Scientist: The target is the HTH-type transcriptional regulator Mb3439c from Mycobacterium bovis: MTTRPATDRRKMPTGREEVAAAILQAATDLFAERGPAATSIRDIAARSKVNHGLVFRHFGTKDQLVGAVLDHLGTKLTRLLHSEAPADIIERALDRHGRVLARALLDGYPVGQLQQRFPNVAELLDAVRPRYDSDLGARLAVAHALALQFGWRLFAPMLRSATGIDELTGDELRLSVNDAVARILEPH

The starting nanobody is: QVQLVESGGGVVQPGRSLRLSCAASGFIILLIYMGWYRQAPGKQRELVARIDSPDGSANYADSVKGRFTISRDNSKNTMYLQMNSLKPEDTAVYYCAARQGFPFMYFTEYWGQGTQVTVSS

This is the structural model for those sequences.
Amino acid sequence: MTTRPATDRRKMPTGREEVAAAILQAATDLFAERGPAATSIRDIAARSKVNHGLVFRHFGTKDQLVGAVLDHLGTKLTRLLHSEAPADIIERALDRHGRVLARALLDGYPVGQLQQRFPNVAELLDAVRPRYDSDLGARLAVAHALALQFGWRLFAPMLRSATGIDELTGDELRLSVNDAVARILEPH
Amino acid sequence: QVQLVESGGGVVQPGRSLRLSCAASGFIILLIYMGWYRQAPGKQRELVARIDSPDGSANYADSVKGRFTISRDNSKNTMYLQMNSLKPEDTAVYYCAARQGFPFMYFTEYWGQGTQVTVSS
Repeated sequence: MTTRPATDRRKMPTGREEVAAAILQAATDLFAERGPAATSIRDIAARSKVNHGLVFRHFGTKDQLVGAVLDHLGTKLTRLLHSEAPADIIERALDRHGRVLARALLDGYPVGQLQQRFPNVAELLDAVRPRYDSDLGARLAVAHALALQFGWRLFAPMLRSATGIDELTGDELRLSVNDAVARILEPH
Repeated sequence: QVQLVESGGGVVQPGRSLRLSCAASGFIILLIYMGWYRQAPGKQRELVARIDSPDGSANYADSVKGRFTISRDNSKNTMYLQMNSLKPEDTAVYYCAARQGFPFMYFTEYWGQGTQVTVSS
């Protein structure tokens, strides 16, 4: 008599939380690989090994799923930053989050409305706000700092080439950008 | 940028106490955590204690629980490690470390140069 081990049946997600996690992981991977516009709900269902209808039931519209992916990436990054994870693991998480965000924006998704949590931005605002006379001043400083950092993460090869700084090491550039961010965040 | 400077190391007898200080200078806006690490000769660097932001929760290595206390004085931008009931096994170079991060962007770790703690007769 041949019976399969119980562990073989665990390749497919079966519980509600396991199904949601499988969908979310598949969506995250596909959005990082080819962007939301080039990824169908059917693609996600196939990758996660769940029914197409379960994707809608768990996450609603594709727009809502894009928002859930971004929230997931932000939460994962926060956990990694508070861990003893190696620096390269954290840096890959930063890069993956930035790429998915950029692709969603370029595909026309309203990510500012879709993402329910900005925990890292909220923390930064809370740290900066007491140093400013006005709330708007603090919010603008944070927005400028984020814009600068996203610009470098996405466009560094072009920026380095166009300004003639290709000879800087990655570490030298990172330190320079950090210093510029610090100056942007200082009250004036 | 951010600089961390340790002080308070020295040579003490078993059972005695030391208090390490870590003074931070420079622009620290979004602190993720600060902590103490140690490295004994021939061993890998290990976490001793750390304080996470923003909630201030502390985490300790099992070998120091109940004997060591980490604290932070935000008004002086200084972190402390109170080390009681010191043992020869606590002999190591102690390093102050801090992790600073920015949303969606990057993180940076800063390390002090270390202070020697020696527990012997």

Where does it sit?

Colleague: On a largely helical surface. The binder's CDR3 lies among target residues L81, H97, L124 and F150, CDR1 reaches target L185, and binder Y37 and R50 meet E84 in a target loop. Numbering is sequential along each chain. All structures and binding changes here are computed, not measured.

Scientist: Should I prioritize D52L with P103Q?

Colleague: No, predicted binding falls sharply. In CDR2, L52 packs against target H82, which aspartate only grazed. In CDR3, Q103 hydrogen-bonds to target H97 but abandons proline's contacts with V121, L124 and L146. Losing either the charge or that nonpolar packing could be responsible.

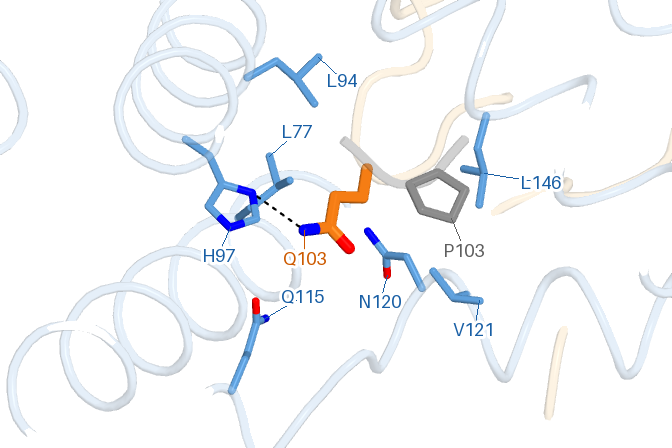
P103Q near target H97, N120 and V121, with the old side chain gray, the new one orange and target residues blue. Dashes in these pictures mark polar contacts in a single prediction; the text counts only contacts that most of the models share.

Scientist: Would F102M with Y106T strengthen binding?

Colleague: No, it is predicted to match the parent, our best design so far. M102 keeps phenylalanine's contacts with target L124 and L185, though not V181. T106 trades packing against target Q149 and N178 for hydrogen bonds to E91 and R174, perhaps an even exchange.

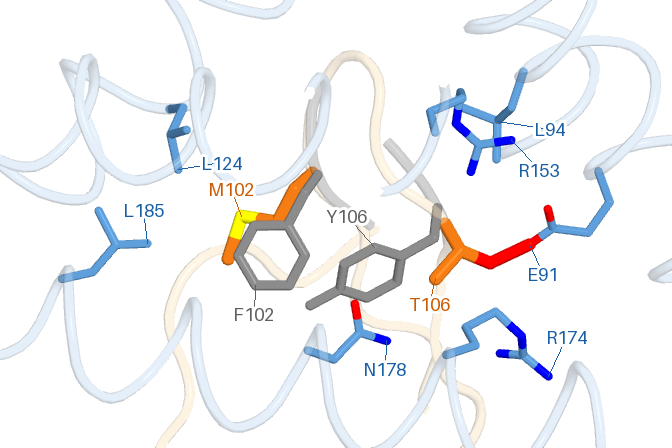
F102M and Y106T near target E91, L124, R174 and L185.

Scientist: Does P54K with Y106D loosen the hold?

Colleague: Yes, the modelled hold weakens. Position 54 stays peripheral, and D106 replaces tyrosine's packing with a salt bridge to target R174. However, binder Y37 and R50 lose their bonds to target E84, which may outweigh that gain.

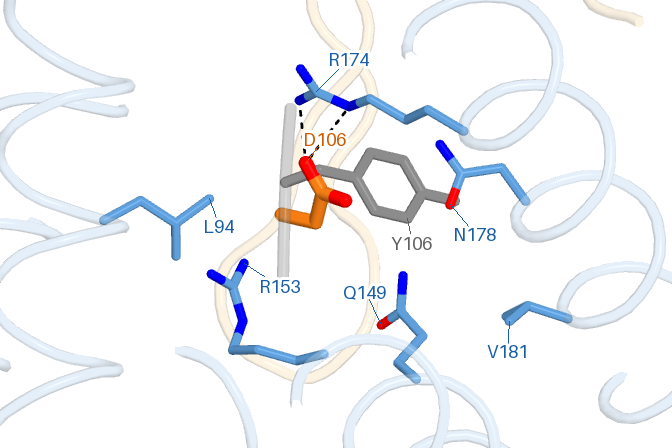
Y106D near target Q149, R174 and N178.

Scientist: Does P103Y with F107V damage the interface?

Colleague: No, predicted binding holds. Y103 leaves target L124 and L146 but hydrogen-bonds to H97, Q115 and N120. The smaller V107 keeps target I90, loses L81 and A87, and bonds to E91 through its backbone. Gains and losses may cancel.

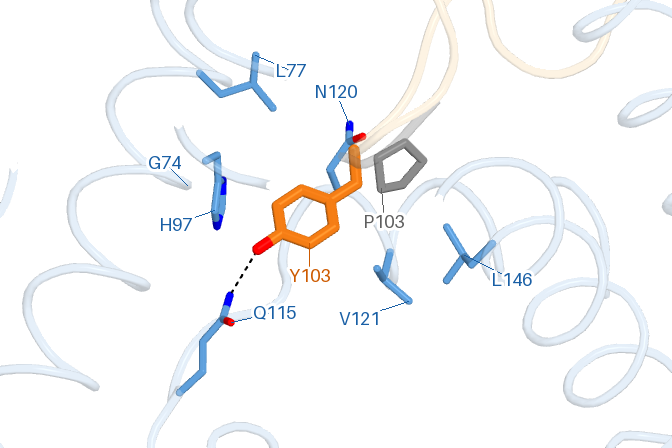
P103Y near target H97, Q115 and N120.

Scientist: Is combining F27H, P103M and F104Y worth prioritizing?

Colleague: Probably not; predicted binding seems to fall. H27 in CDR1 exchanges packing against target R131 and E186 for a hydrogen bond to D179. M103 loses proline's nonpolar partners, while Y104 drops target V121 and adds G98 and L101. No single substitution can be blamed.

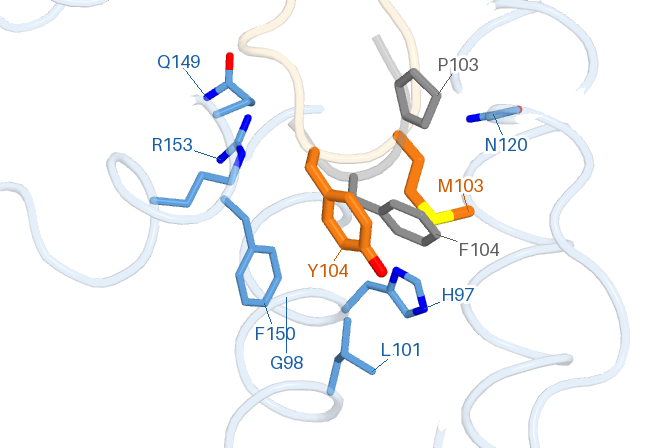
P103M and F104Y near target H97, L101 and F150.

Scientist: With I29L, S53N and F107V, would binding get stronger?

Colleague: Yes, it is predicted to, and this becomes the parent. Residue 29 shifts from target L185 to A127, while 53 still only brushes H82. V107 again gives up target L81 and A87 and gains the backbone bond to E91. Binder D52 also gains a hydrogen bond to target H82. These polar links may help, but the credit belongs to the set.

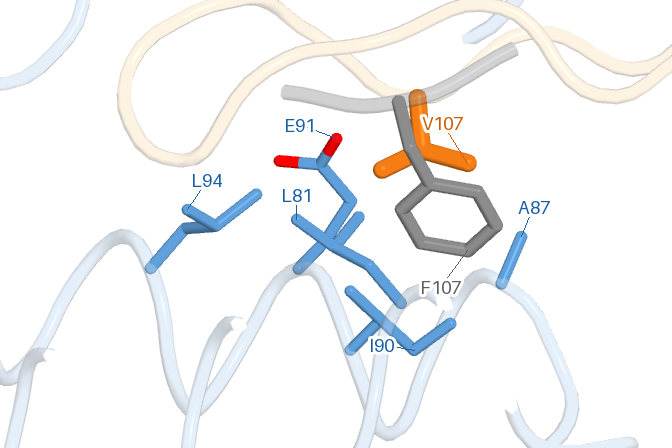
F107V near target L81, I90 and E91.

Scientist: Does F102Y with M105S reduce the hold?

Colleague: Yes, the computed hold is weaker. Y102 keeps its packing and adds hydrogen bonds to the target backbone around N120. S105 retains the backbone bond to target R153 but loses methionine's contact with N178. Binder F104 loses its own bond to R153, a possible cost.

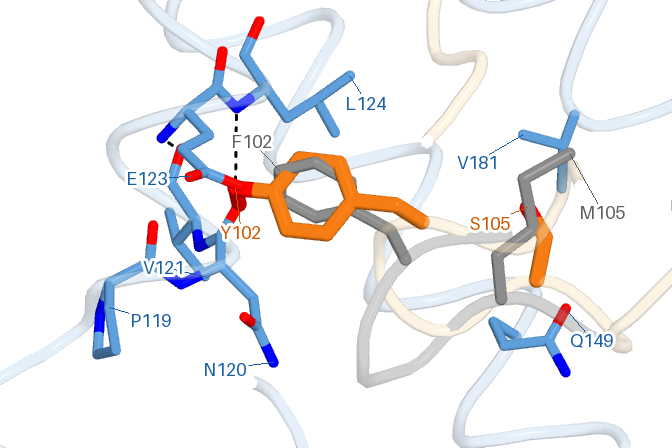
F102Y and M105S near target N120, L124 and Q149.

Scientist: Does Y33F with F102Y harm the interface?

Colleague: No, predicted binding benefits slightly, and both carry forward. F33, lacking the hydroxyl, no longer skims target E84. Residue 102 moves from target N120 and E123 to L81, whose nonpolar side chain may suit a ring. Either substitution could supply the gain.

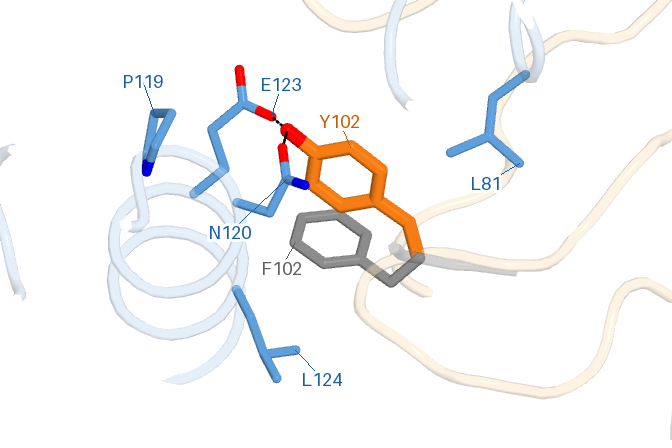
F102Y near target L81, N120 and E123.

Scientist: Should I prioritize M105S alone?

Colleague: There is no particular reason to; predicted binding is about unchanged, so the parent stays. Serine loses packing against target N178 and V181 but keeps the backbone bond to R153, suggesting that methionine's side chain is dispensable here.

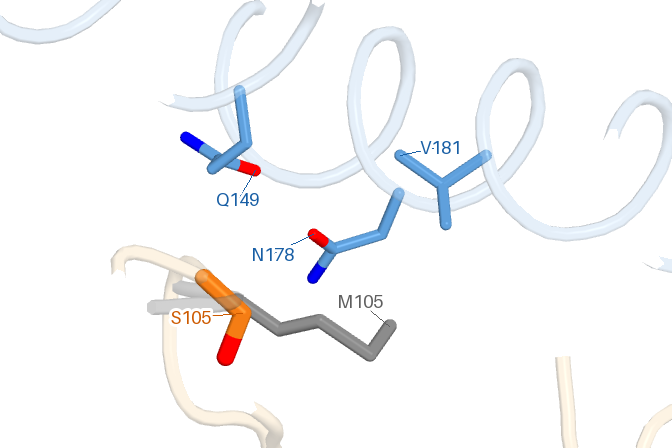
M105S near target Q149, N178 and V181.

Scientist: Would F27M make binding stronger?

Colleague: No, it is expected to stay about the same. Methionine keeps target A182 and E186 but releases L185, which binder L30 picks up. A flexible nonpolar chain apparently can replace the ring.

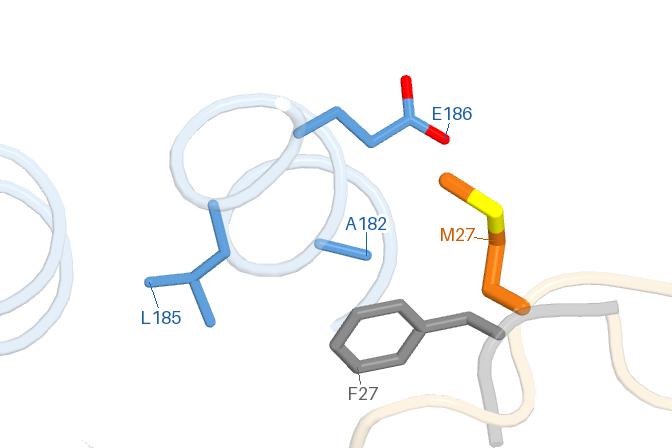
F27M near target A182, L185 and E186.

Scientist: Does D52K weaken the grip?

Colleague: Yes, the predicted loss is large. Aspartate packs against target H82 and hydrogen-bonds to it, whereas lysine hardly meets it. Binder I32 loses H82 too. A long, positive side chain probably cannot replace a hydrogen-bond acceptor beside this histidine.

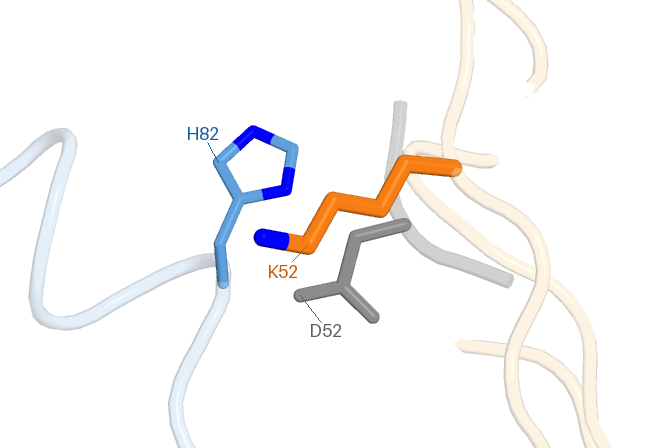
D52K near target H82.

Scientist: Does P103G damage the interface?

Colleague: No, predicted binding improves, making this the parent. Proline's packing against target N120 gives way to a hydrogen bond between the two backbones. Glycine has the flexibility and amide hydrogen that proline lacks, and either may allow that pairing.

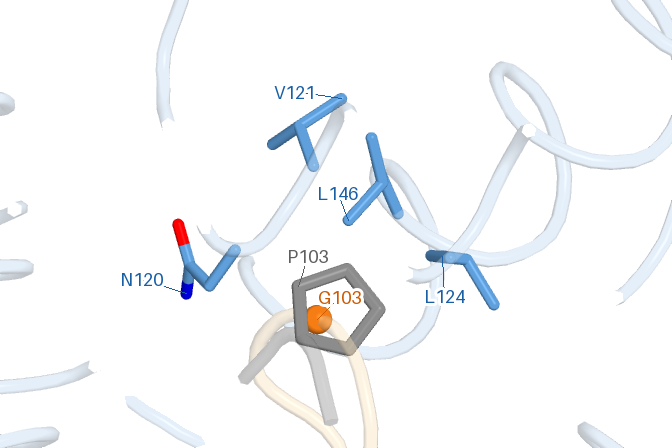
P103G near target N120, V121 and L124.

Scientist: Should I prioritize I32L, M105T and T108H together?

Colleague: No, computed binding falls. L32 retains target L81 and H82, and residue 105 shifts from target N178 to V181. H108 rests against target L175, losing threonine's hydrogen bond to N178. Reduced contact with N178 is a plausible cause, though this round does not isolate it.

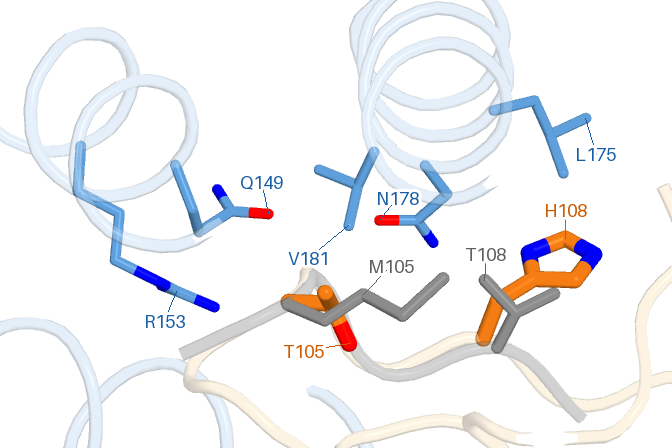
M105T and T108H near target L175, N178 and V181.

Scientist: Would G101N with M105S bind more strongly?

Colleague: No, the prediction is about level. N101 packs against target L81, which glycine scarcely reached, while S105 gives up target N178 and keeps the R153 bond. Neither substitution is kept.

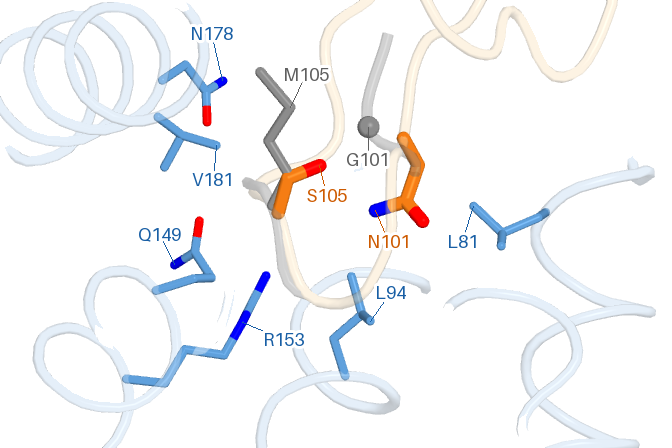
G101N and M105S near target L81, R153 and N178.

Scientist: Do D52E, M105S and E109N reduce the hold?

Colleague: No, the modelled hold is essentially unaffected. E52 preserves both the charge and the hydrogen bond to target H82. S105 swaps packing against target N178 for a hydrogen bond to Q149, and residue 109 remains at the margin near target A87.

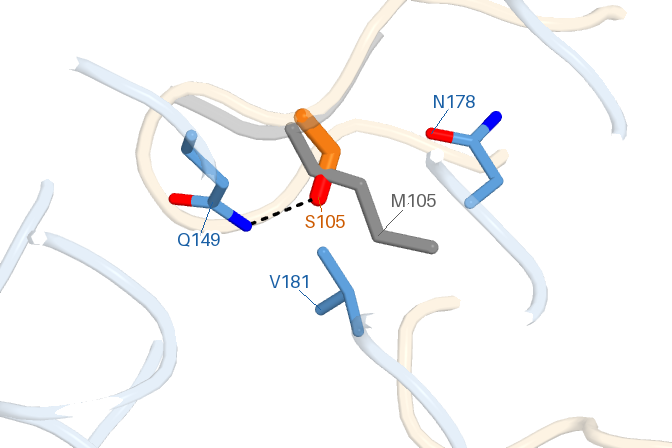
M105S near target Q149, N178 and V181.

Scientist: Do just M105S and E109N harm the interface?

Colleague: No, predicted binding holds, and the parent stays. S105 again trades target N178 for Q149, and N109 makes little contact. This round differs from the previous one only at 52, so either acidic residue appears acceptable there.

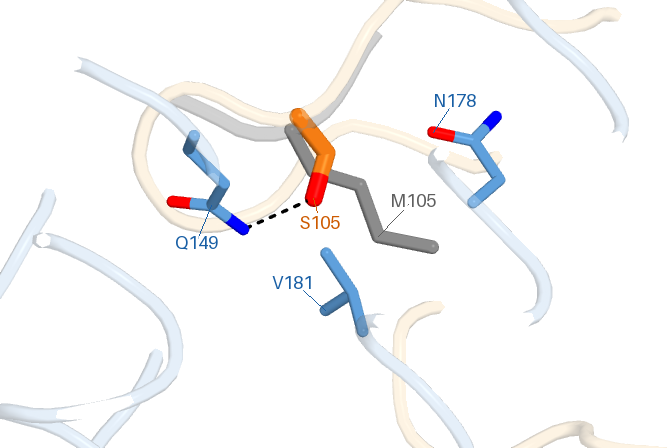
M105S beside target Q149, N178 and V181.

Scientist: Which design is best overall?

Colleague: The one carrying I29L, Y33F, S53N, F102Y, P103G and F107V. It is predicted to bind far better than the start, with a confidently modelled interface: QVQLVESGGGVVQPGRSLRLSCAASGFILLLIFMGWYRQAPGKQRELVARIDNPDGSANYADSVKGRFTISRDNSKNTMYLQMNSLKPEDTAVYYCAARQGYGFMYVTEYWGQGTQVTVSS

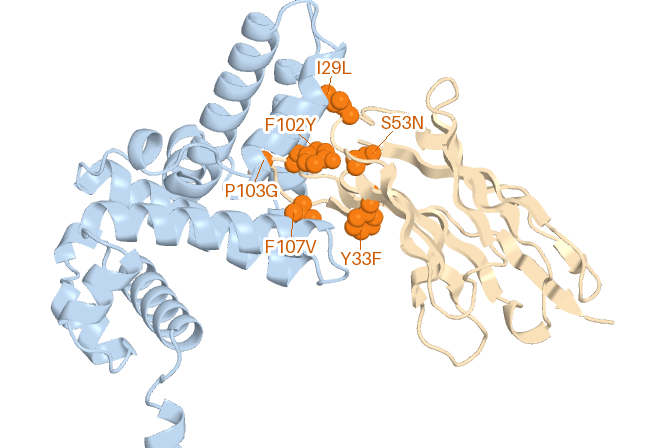
The final complex, with the target pale blue, the binder pale orange and side chains that differ from the start as orange spheres.

Scientist: What does this target want from a binder?

Colleague: The predictions most clearly favor an acidic residue at binder 52, facing target H82, and glycine at 103, pairing with the backbone of target N120. They also favor V107 against target I90 and E91, with L29 and Y102 along the helix bearing A127, although those gains come in combinations.

Binder Y37, R50 and R99 supply polar bonds to the target from L81 to A85, F104 sets a ring against target H97 and F150, and T108 hydrogen-bonds to target N178. Binder 27 accepts phenylalanine or methionine, and 105 generally tolerates serine, its backbone still meeting target R153.

The predictions argue against lysine at 52 and, less directly, against leucine there or combinations that break the hydrogen bonds to target E84 or N178. A new polar contact elsewhere does not reliably repay those losses.